# Fitting a nanobody to a Pseudomonas acyl carrier protein

The surface this nanobody covers on the Pseudomonas acyl carrier protein is made of helices and adjoining loops, mixing hydrophobic side chains with glutamines and acidic residues.

Target sequence: MNLAPNFPEDLAMQQLLQLLHEEIGLPEHKTLRLETAINLDLDCDGAEANQLMEALEQGFAVDLNDYDAYRYFQPPVFDVFLKNRAKGRGDKLPLTIGMLYLAIKAQRWDTQTLENL

Starting nanobody: QVQLVESGGGLVQAGGSLRLSCAASGSISNIAQMGWYRQAPGKQRELVAAIARLGLENYADSVKGRFTISRDNAKNTVYLQMNSLKPGDTAVYYCNLRRTIKGEFYDYWGQGTQVTVSS

Predicted starting complex, target first:
Amino acid sequence: MNLAPNFPEDLAMQQLLQLLHEEIGLPEHKTLRLETAINLDLDCDGAEANQLMEALEQGFAVDLNDYDAYRYFQPPVFDVFLKNRAKGRGDKLPLTIGMLYLAIKAQRWDTQTLENL
Amino acid sequence: QVQLVESGGGLVQAGGSLRLSCAASGSISNIAQMGWYRQAPGKQRELVAAIARLGLENYADSVKGRFTISRDNAKNTVYLQMNSLKPGDTAVYYCNLRRTIKGEFYDYWGQGTQVTVSS
């Protein structure tokens, strides 16, 4: 895989990239950027994302209490009452490699901070 | 259940060194992090240093460059090398083991070991 030049070279990024490879797979022919969105650019679905986020918590001890998967993915279970709300929200927000890295460095997911990078 | 056995605390002069160790035993699956917190009289317990399952280390700003955490995975033991000790490092030091299950942290604590740094 190819990485844009601005990727951090520390252990956290190295281990994050390995985790992404293991849990969702990374393209061999695509250049990855910190702005690459796993949900929009890499076709990570909600089930893969749940596995990835659980692995992130287990491997890096990141506090995911503020993480809300519905901002980035369809809910894993459709509720008829909630169906129209999800449908009316438009496009899902990008969940980027840079956001994952910064959450690891901060040891905590902070939605407001991460979405306003 | 998880048991944490701490050792290495004591009295030391300012500028001196101590090495803490903490061995974990029992039901130690799903460990996300091991580390050390400290609590001085009248203060809240604060993070000193932690090492995550994959090896990433985190330190409080007040100890960076002076303290080093390390882990022996074969023995499920974490160490804290404390150098250049200051009177402000005086506290009870607690070993912490953190498990994560479905987005929730479960913390286990040792009984604590006193570190006293005299001027």

Numbering runs sequentially along each chain, not by an antibody scheme. All structures and binding changes here come from computer prediction rather than experiment. Each candidate is built on, and compared with, the best design so far, called the reference.

## 1. What does aspartate in place of Asn58 do?

The binder's Asn58, in CDR2, rests against target Gln107.

Prediction: The candidate binds much more weakly, with no reliable pose. A negative charge may be unwelcome on this acidic target.

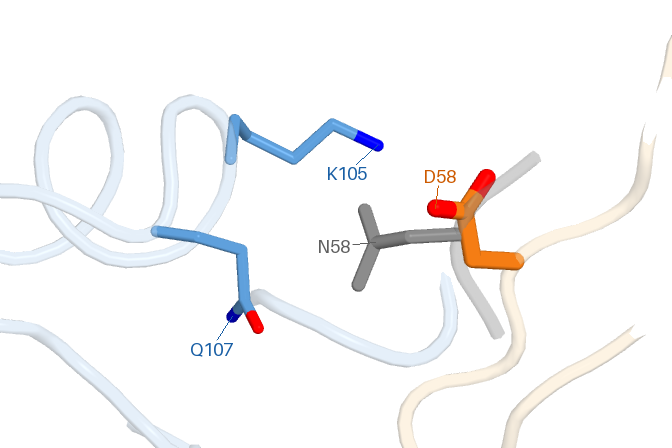
Aspartate in place of Asn58 near target Lys105 and Gln107, with the old side chain gray, the new one orange and target residues blue. In every panel, a dashed line is a polar contact in that particular model; only those that persist from model to model count as bonds in the text.

## 2. What about changing CDR1 and CDR2 together?

The binder gets histidine in place of Asn30, threonine in place of Ile31 and methionine in place of Ala52. Asn30 has no stable contact, Ile31 grazes target Gln58, and Ala52 meets target Phe60.

Prediction: The trio greatly destabilizes the complex. No dependable pose emerges, and no single change can be blamed.

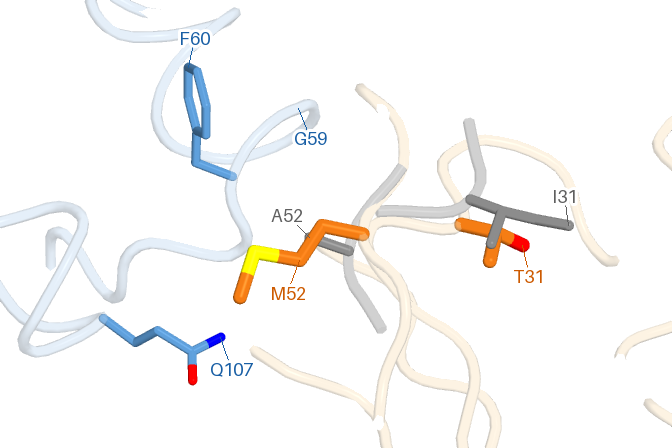
Methionine in place of Ala52 and threonine in place of Ile31, with target Gly59, Phe60 and Gln107.

## 3. How does valine in place of Ala32 fare?

Ala32, in CDR1, lies against target Gln58 and Ala61.

Prediction: Binding tightens, and this becomes the reference. Valine touches the same partners, probably filling the space more fully.

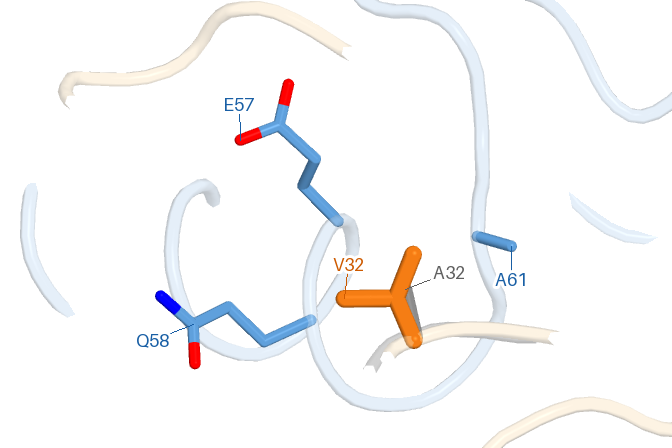
Valine in place of Ala32, beside target Glu57, Gln58 and Ala61.

## 4. What comes of arginine in place of Leu54?

Leu54, in CDR2, contacts target Gly59 and Phe60, with backbone hydrogen bonds to Gln15 and Gly59.

Prediction: The candidate binds more tightly and is carried forward. Arginine preserves those contacts and adds a salt bridge to target Glu22, the likely benefit. Binder Gln33 also gains a hydrogen bond to target Gln107, which binder Asn58 stops touching.

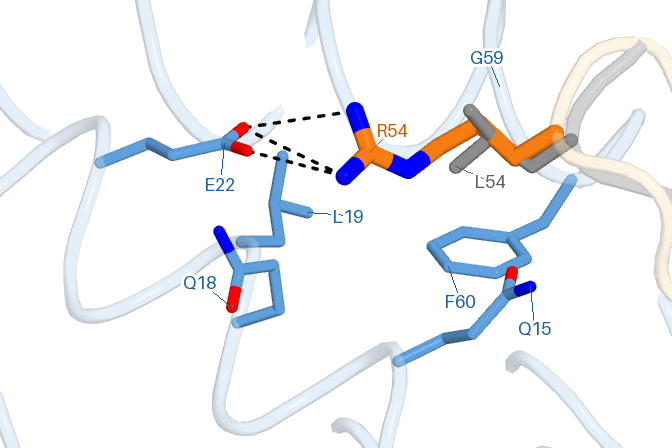
Arginine in place of Leu54, among target Gln15, Leu19, Glu22 and Phe60.

## 5. What happens with valine in place of Ala52?

Ala52 sits against target Phe60.

Prediction: Valine stabilizes the complex and joins the reference. It presumably offers the aromatic ring more hydrophobic surface, outweighing the loss of binder Arg54's backbone hydrogen bond to target Gln15.

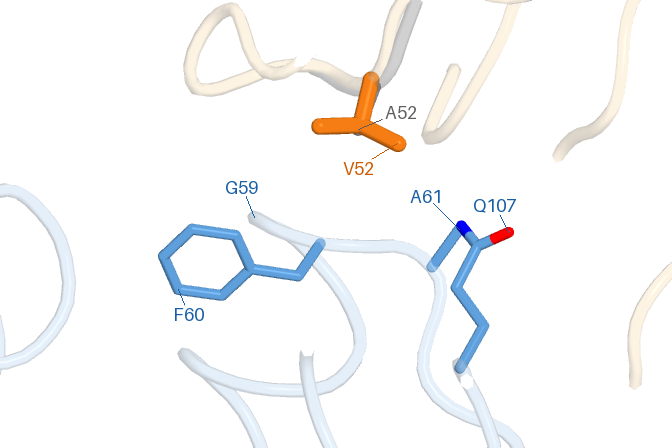
Valine in place of Ala52, by target Gly59, Phe60 and Ala61.

## 6. What does asparagine in place of Gly55 do?

Gly55, in CDR2, only brushes target Leu11.

Prediction: Binding is weaker. The contact stays marginal and does not explain the loss, though the loop may need glycine's backbone freedom.

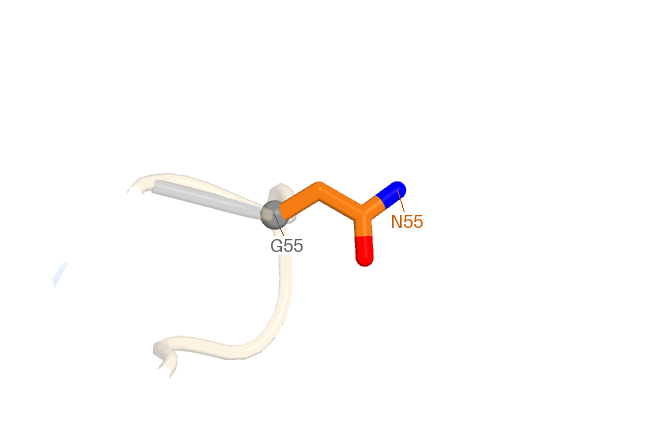
Asparagine in place of Gly55, with no target residue close enough to draw.

## 7. What about glycine in place of Lys102?

Lys102, in CDR3, has no lasting contact with the target.

Prediction: Binding is essentially unchanged, and the reference stays. Glycine makes no stable contact either, suggesting this side chain matters little.

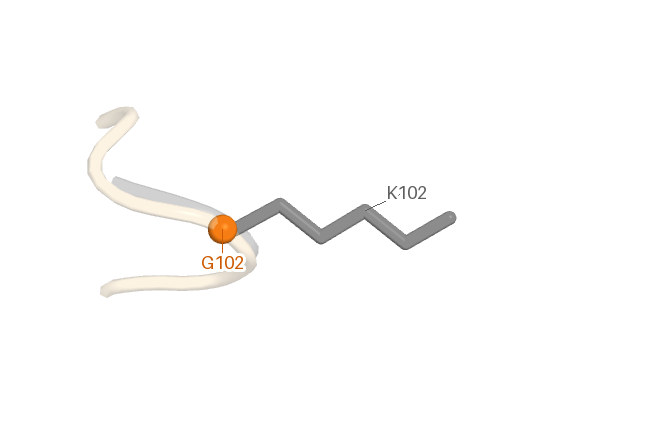
Glycine in place of Lys102, with no target residue in drawing range.

## 8. How does lysine in place of Thr100 fare?

In the reference, CDR3's Thr100 touches target Glu57 and hydrogen-bonds to Gln58.

Prediction: This candidate binds far more weakly. Lysine forms a salt bridge with target Glu57, but the Gln58 bond disappears and binder Phe105 loses touch with Glu57. The long side chain seems to disrupt more than it adds.

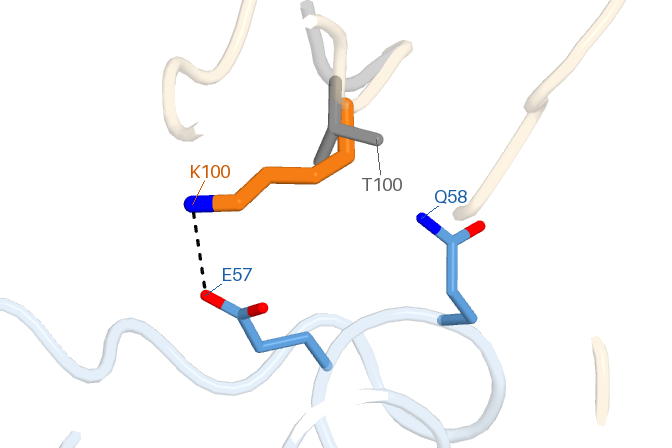
Lysine in place of Thr100, beside target Glu57 and Gln58.

## 9. And aspartate in place of Thr100?

This change replaces the same threonine, which contacts target Glu57 and Gln58.

Prediction: Stability is about the same, so threonine remains. Aspartate keeps the Gln58 hydrogen bond, and binder Arg54 regains its backbone bond to target Gln15, perhaps offsetting repulsion from Glu57. Short length and the Gln58 bond appear to matter more here than charge.

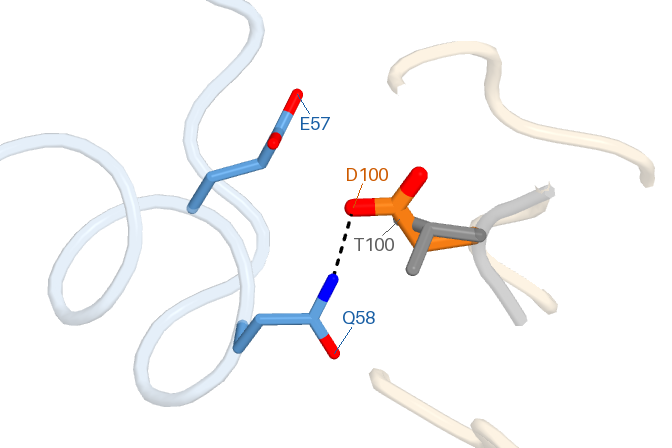
Aspartate in place of Thr100, beside target Glu57 and Gln58.

## 10. What comes of glutamine in place of Val52?

Val52 presses on target Phe60.

Prediction: Glutamine strongly destabilizes the complex. It still touches Phe60 and hydrogen-bonds to its backbone, but binder Thr100 loses its bond to target Gln58. A longer, polar side chain probably fits this spot poorly.

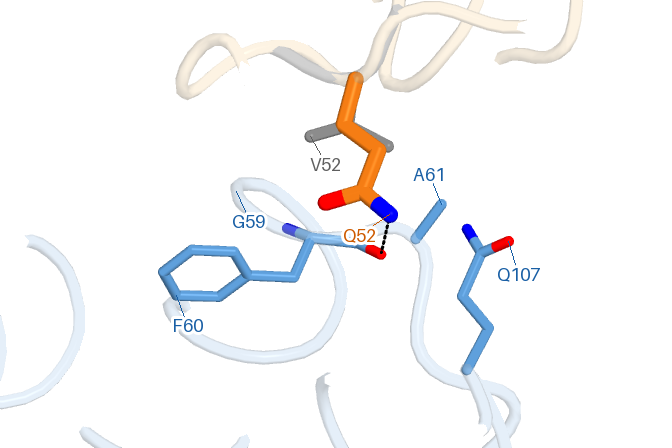
Glutamine in place of Val52, by target Gly59, Phe60 and Ala61.

## 11. What about changing CDR1 and CDR3 together?

The binder gets alanine in place of Met34, glutamate in place of Arg99 and serine in place of Thr100. Only Thr100 steadily contacts the target, at Glu57 and Gln58.

Prediction: The candidate binds more tightly, and all three changes enter the reference. Ser100 hydrogen-bonds to both target residues, while Ala34 and Glu99 make no stable contact. Binder Asn30 gains a hydrogen bond to target Gln58, as binder Arg53 loses some contact there. The added bonds may help, but no change is tested alone.

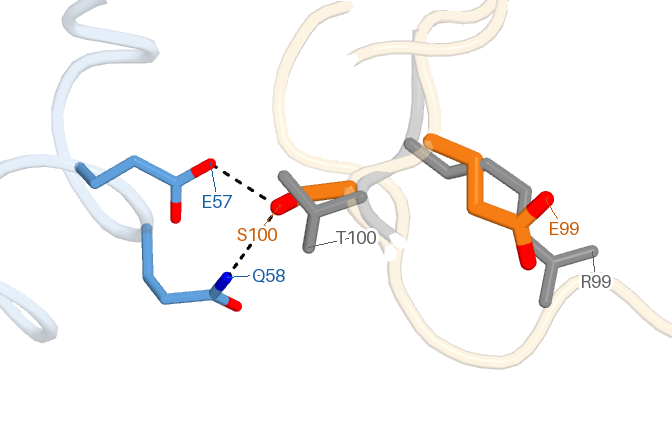
Serine in place of Thr100 and glutamate in place of Arg99, with target Glu57 and Gln58.

## 12. What does isoleucine in place of Phe105 do?

Phe105, in CDR3, spans target Glu57, Ala61, Val62 and Asp63.

Prediction: The complex is destabilized. Isoleucine merely grazes Glu57, apparently lacking the ring's reach and breadth.

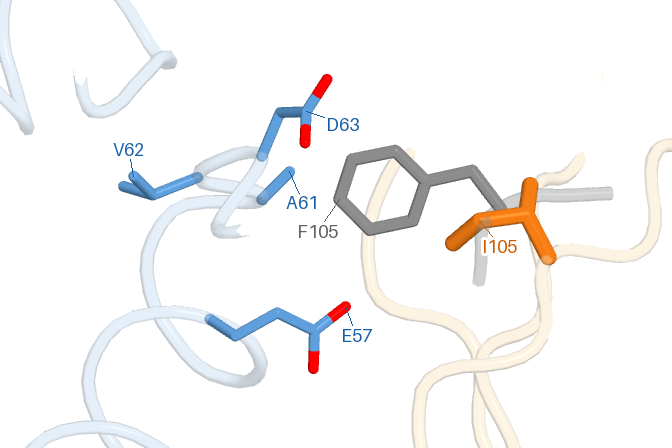
Isoleucine in place of Phe105, with target Glu57, Ala61, Val62 and Asp63.

## 13. What about changing CDR2 and CDR3 together?

The binder gets glycine in place of Arg53, tyrosine in place of Arg54 and methionine in place of Glu104. Arg53 hydrogen-bonds to target Gln58 and Gly59. Arg54 now contacts target Gln15, Leu19, Glu22, Gly59 and Phe60, while Glu104 skims target Asn65.

Prediction: Together they weaken binding. Backbone bonds to target Gly59 survive, but these positions lose Gln58, Leu19, Asn65 and the Glu22 salt bridge. Removing the arginines is a plausible cause, though the effects cannot be separated.

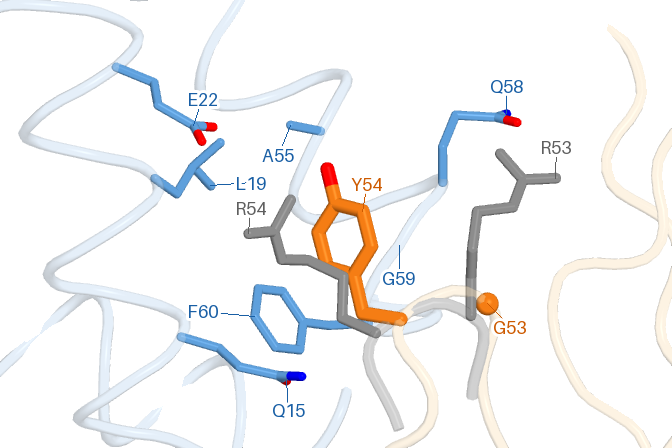
Tyrosine in place of Arg54 and glycine in place of Arg53, with target Glu22, Gln58, Gly59 and Phe60.

## 14. How does arginine in place of Leu56 fare?

The binder's Leu56, in CDR2, nestles against target Leu11, Ala12 and Phe60.

Prediction: Binding is much weaker, and the pose becomes uncertain. This hydrophobic patch probably accommodates a long, charged side chain badly.

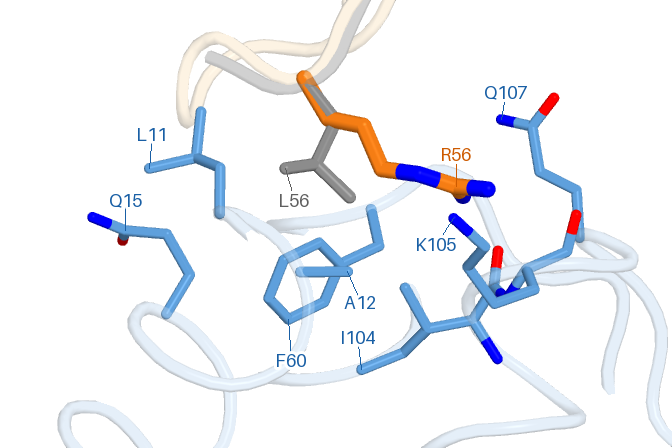
Arginine in place of binder Leu56, overlaid on the earlier pose near target Leu11, Ala12 and Phe60.

## 15. What comes of another CDR1 and CDR3 combination?

The binder gets proline in place of Val32, glutamate in place of Gly103 and phenylalanine in place of Glu104. Val32 contacts target Gln58 and Ala61, while Gly103 and Glu104 brush target Glu57 and Asn65, respectively.

Prediction: The set sharply destabilizes the complex. Proline keeps valine's partners, but both light CDR3 contacts vanish, as does binder Arg53's bond to target Gln58. Altered loop shapes may be responsible, with no one change singled out.

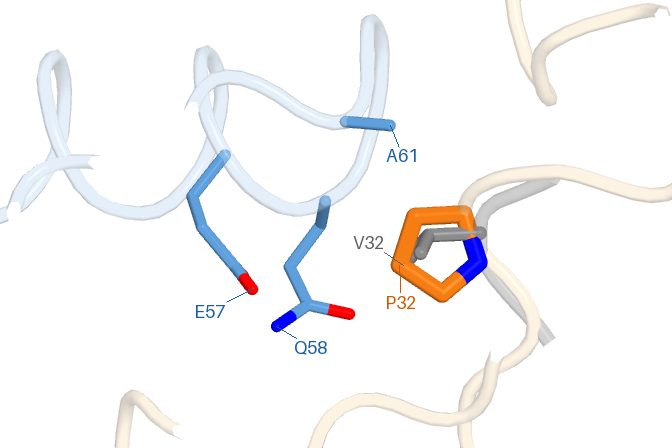
Proline in place of Val32, beside target Glu57, Gln58 and Ala61.

## 16. What happens with alanine in place of Leu56?

Binder Leu56 covers target Leu11, Ala12 and Phe60.

Prediction: The candidate binds far more weakly. Alanine retains Ala12 and Phe60 but misses Leu11. Taken with the arginine result, this suggests the patch needs hydrophobic bulk.

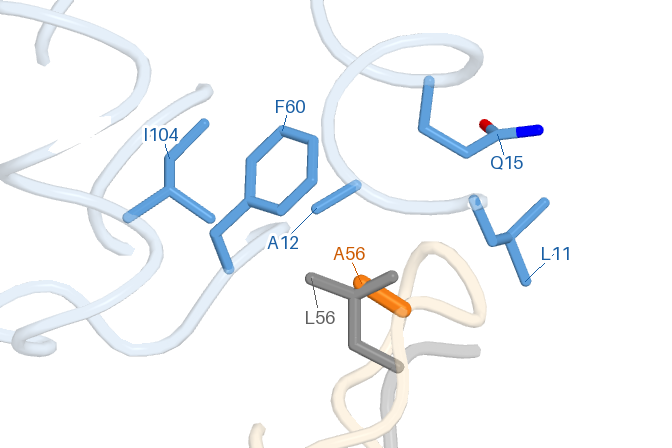
Alanine in place of binder Leu56, near target Leu11, Ala12 and Phe60.

## 17. What about methionine in place of Gly55?

Gly55 has only its faint contact with target Leu11.

Prediction: Methionine heavily destabilizes the complex, leaving no trustworthy pose. Both polar and hydrophobic replacements lose ground, so the loop may have little tolerance for a side chain here.

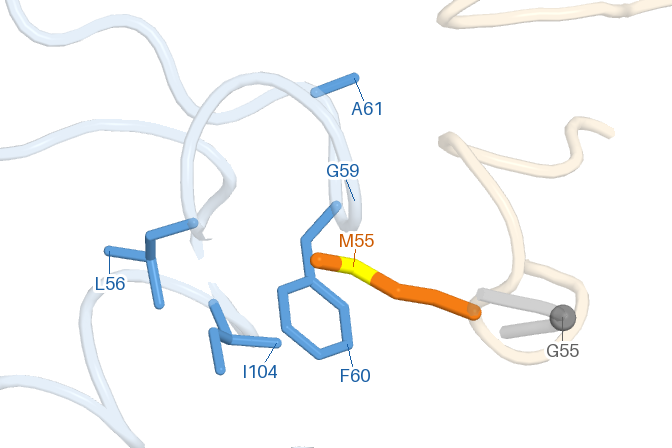
Methionine in place of Gly55, overlaid on the earlier pose near target Gly59, Phe60 and Ile104.

## 18. What does threonine in place of Val32 do?

Val32 sits against target Gln58 and Ala61.

Prediction: Binding weakens greatly, and no clear pose is found. Threonine is shaped like valine but swaps a methyl for a hydroxyl, implying that this site prefers a nonpolar group.

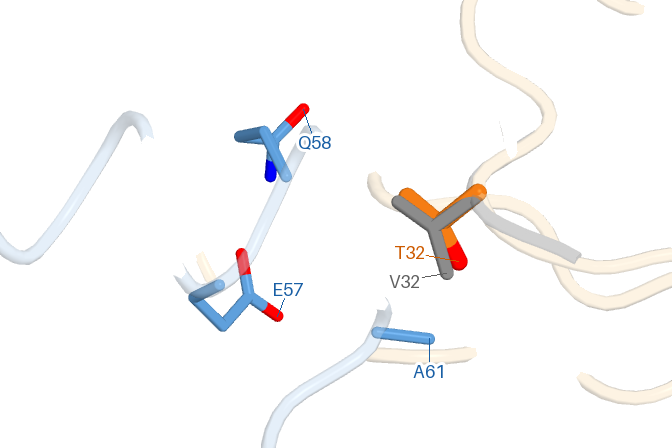
Threonine in place of Val32, overlaid on the earlier pose beside target Glu57, Gln58 and Ala61.

## What this target wants

The best design is candidate 11, carrying Val32, Ala34, Val52, Arg54, Glu99 and Ser100. It has a confidently modelled interface and is predicted to bind much more tightly than the starting nanobody.

Final sequence: QVQLVESGGGLVQAGGSLRLSCAASGSISNIVQAGWYRQAPGKQRELVAAIVRRGLENYADSVKGRFTISRDNAKNTVYLQMNSLKPGDTAVYYCNLRESIKGEFYDYWGQGTQVTVSS

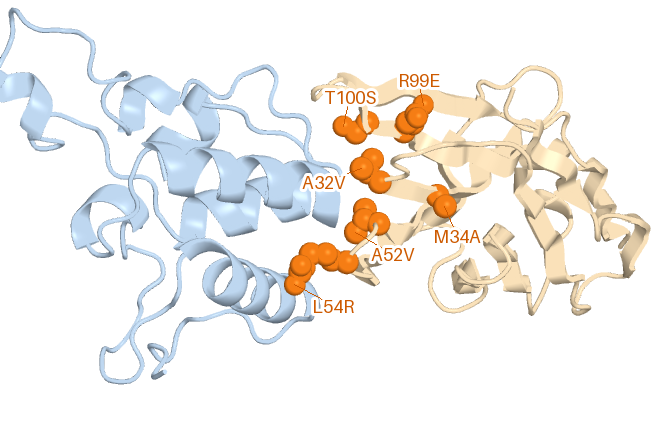
The final complex, with the target pale blue, the binder pale orange and side chains that differ from the start as orange spheres.

The predictions favor well-fitted hydrophobic side chains on the binder: valine at 32 against target Gln58 and Ala61, valine at 52 against Phe60, leucine at 56 over Leu11, Ala12 and Phe60, and phenylalanine at 105 across Glu57 and Ala61 to Asp63.

Around these, they favor arginine at binder position 54, reaching target Glu22, and a short hydrogen-bonding residue at 100, facing Glu57 and Gln58. Binder Asn30 and Arg53 also bond to target Gln58, binder Gln33 bonds to Gln107, and the CDR2 backbone pairs with Gly59.

On the binder, the predictions argue against polar replacements at 32, 52 and 56, shrinking 56 or 105, replacing Gly55, aspartate at 58, and lysine at 100, even though it makes a salt bridge.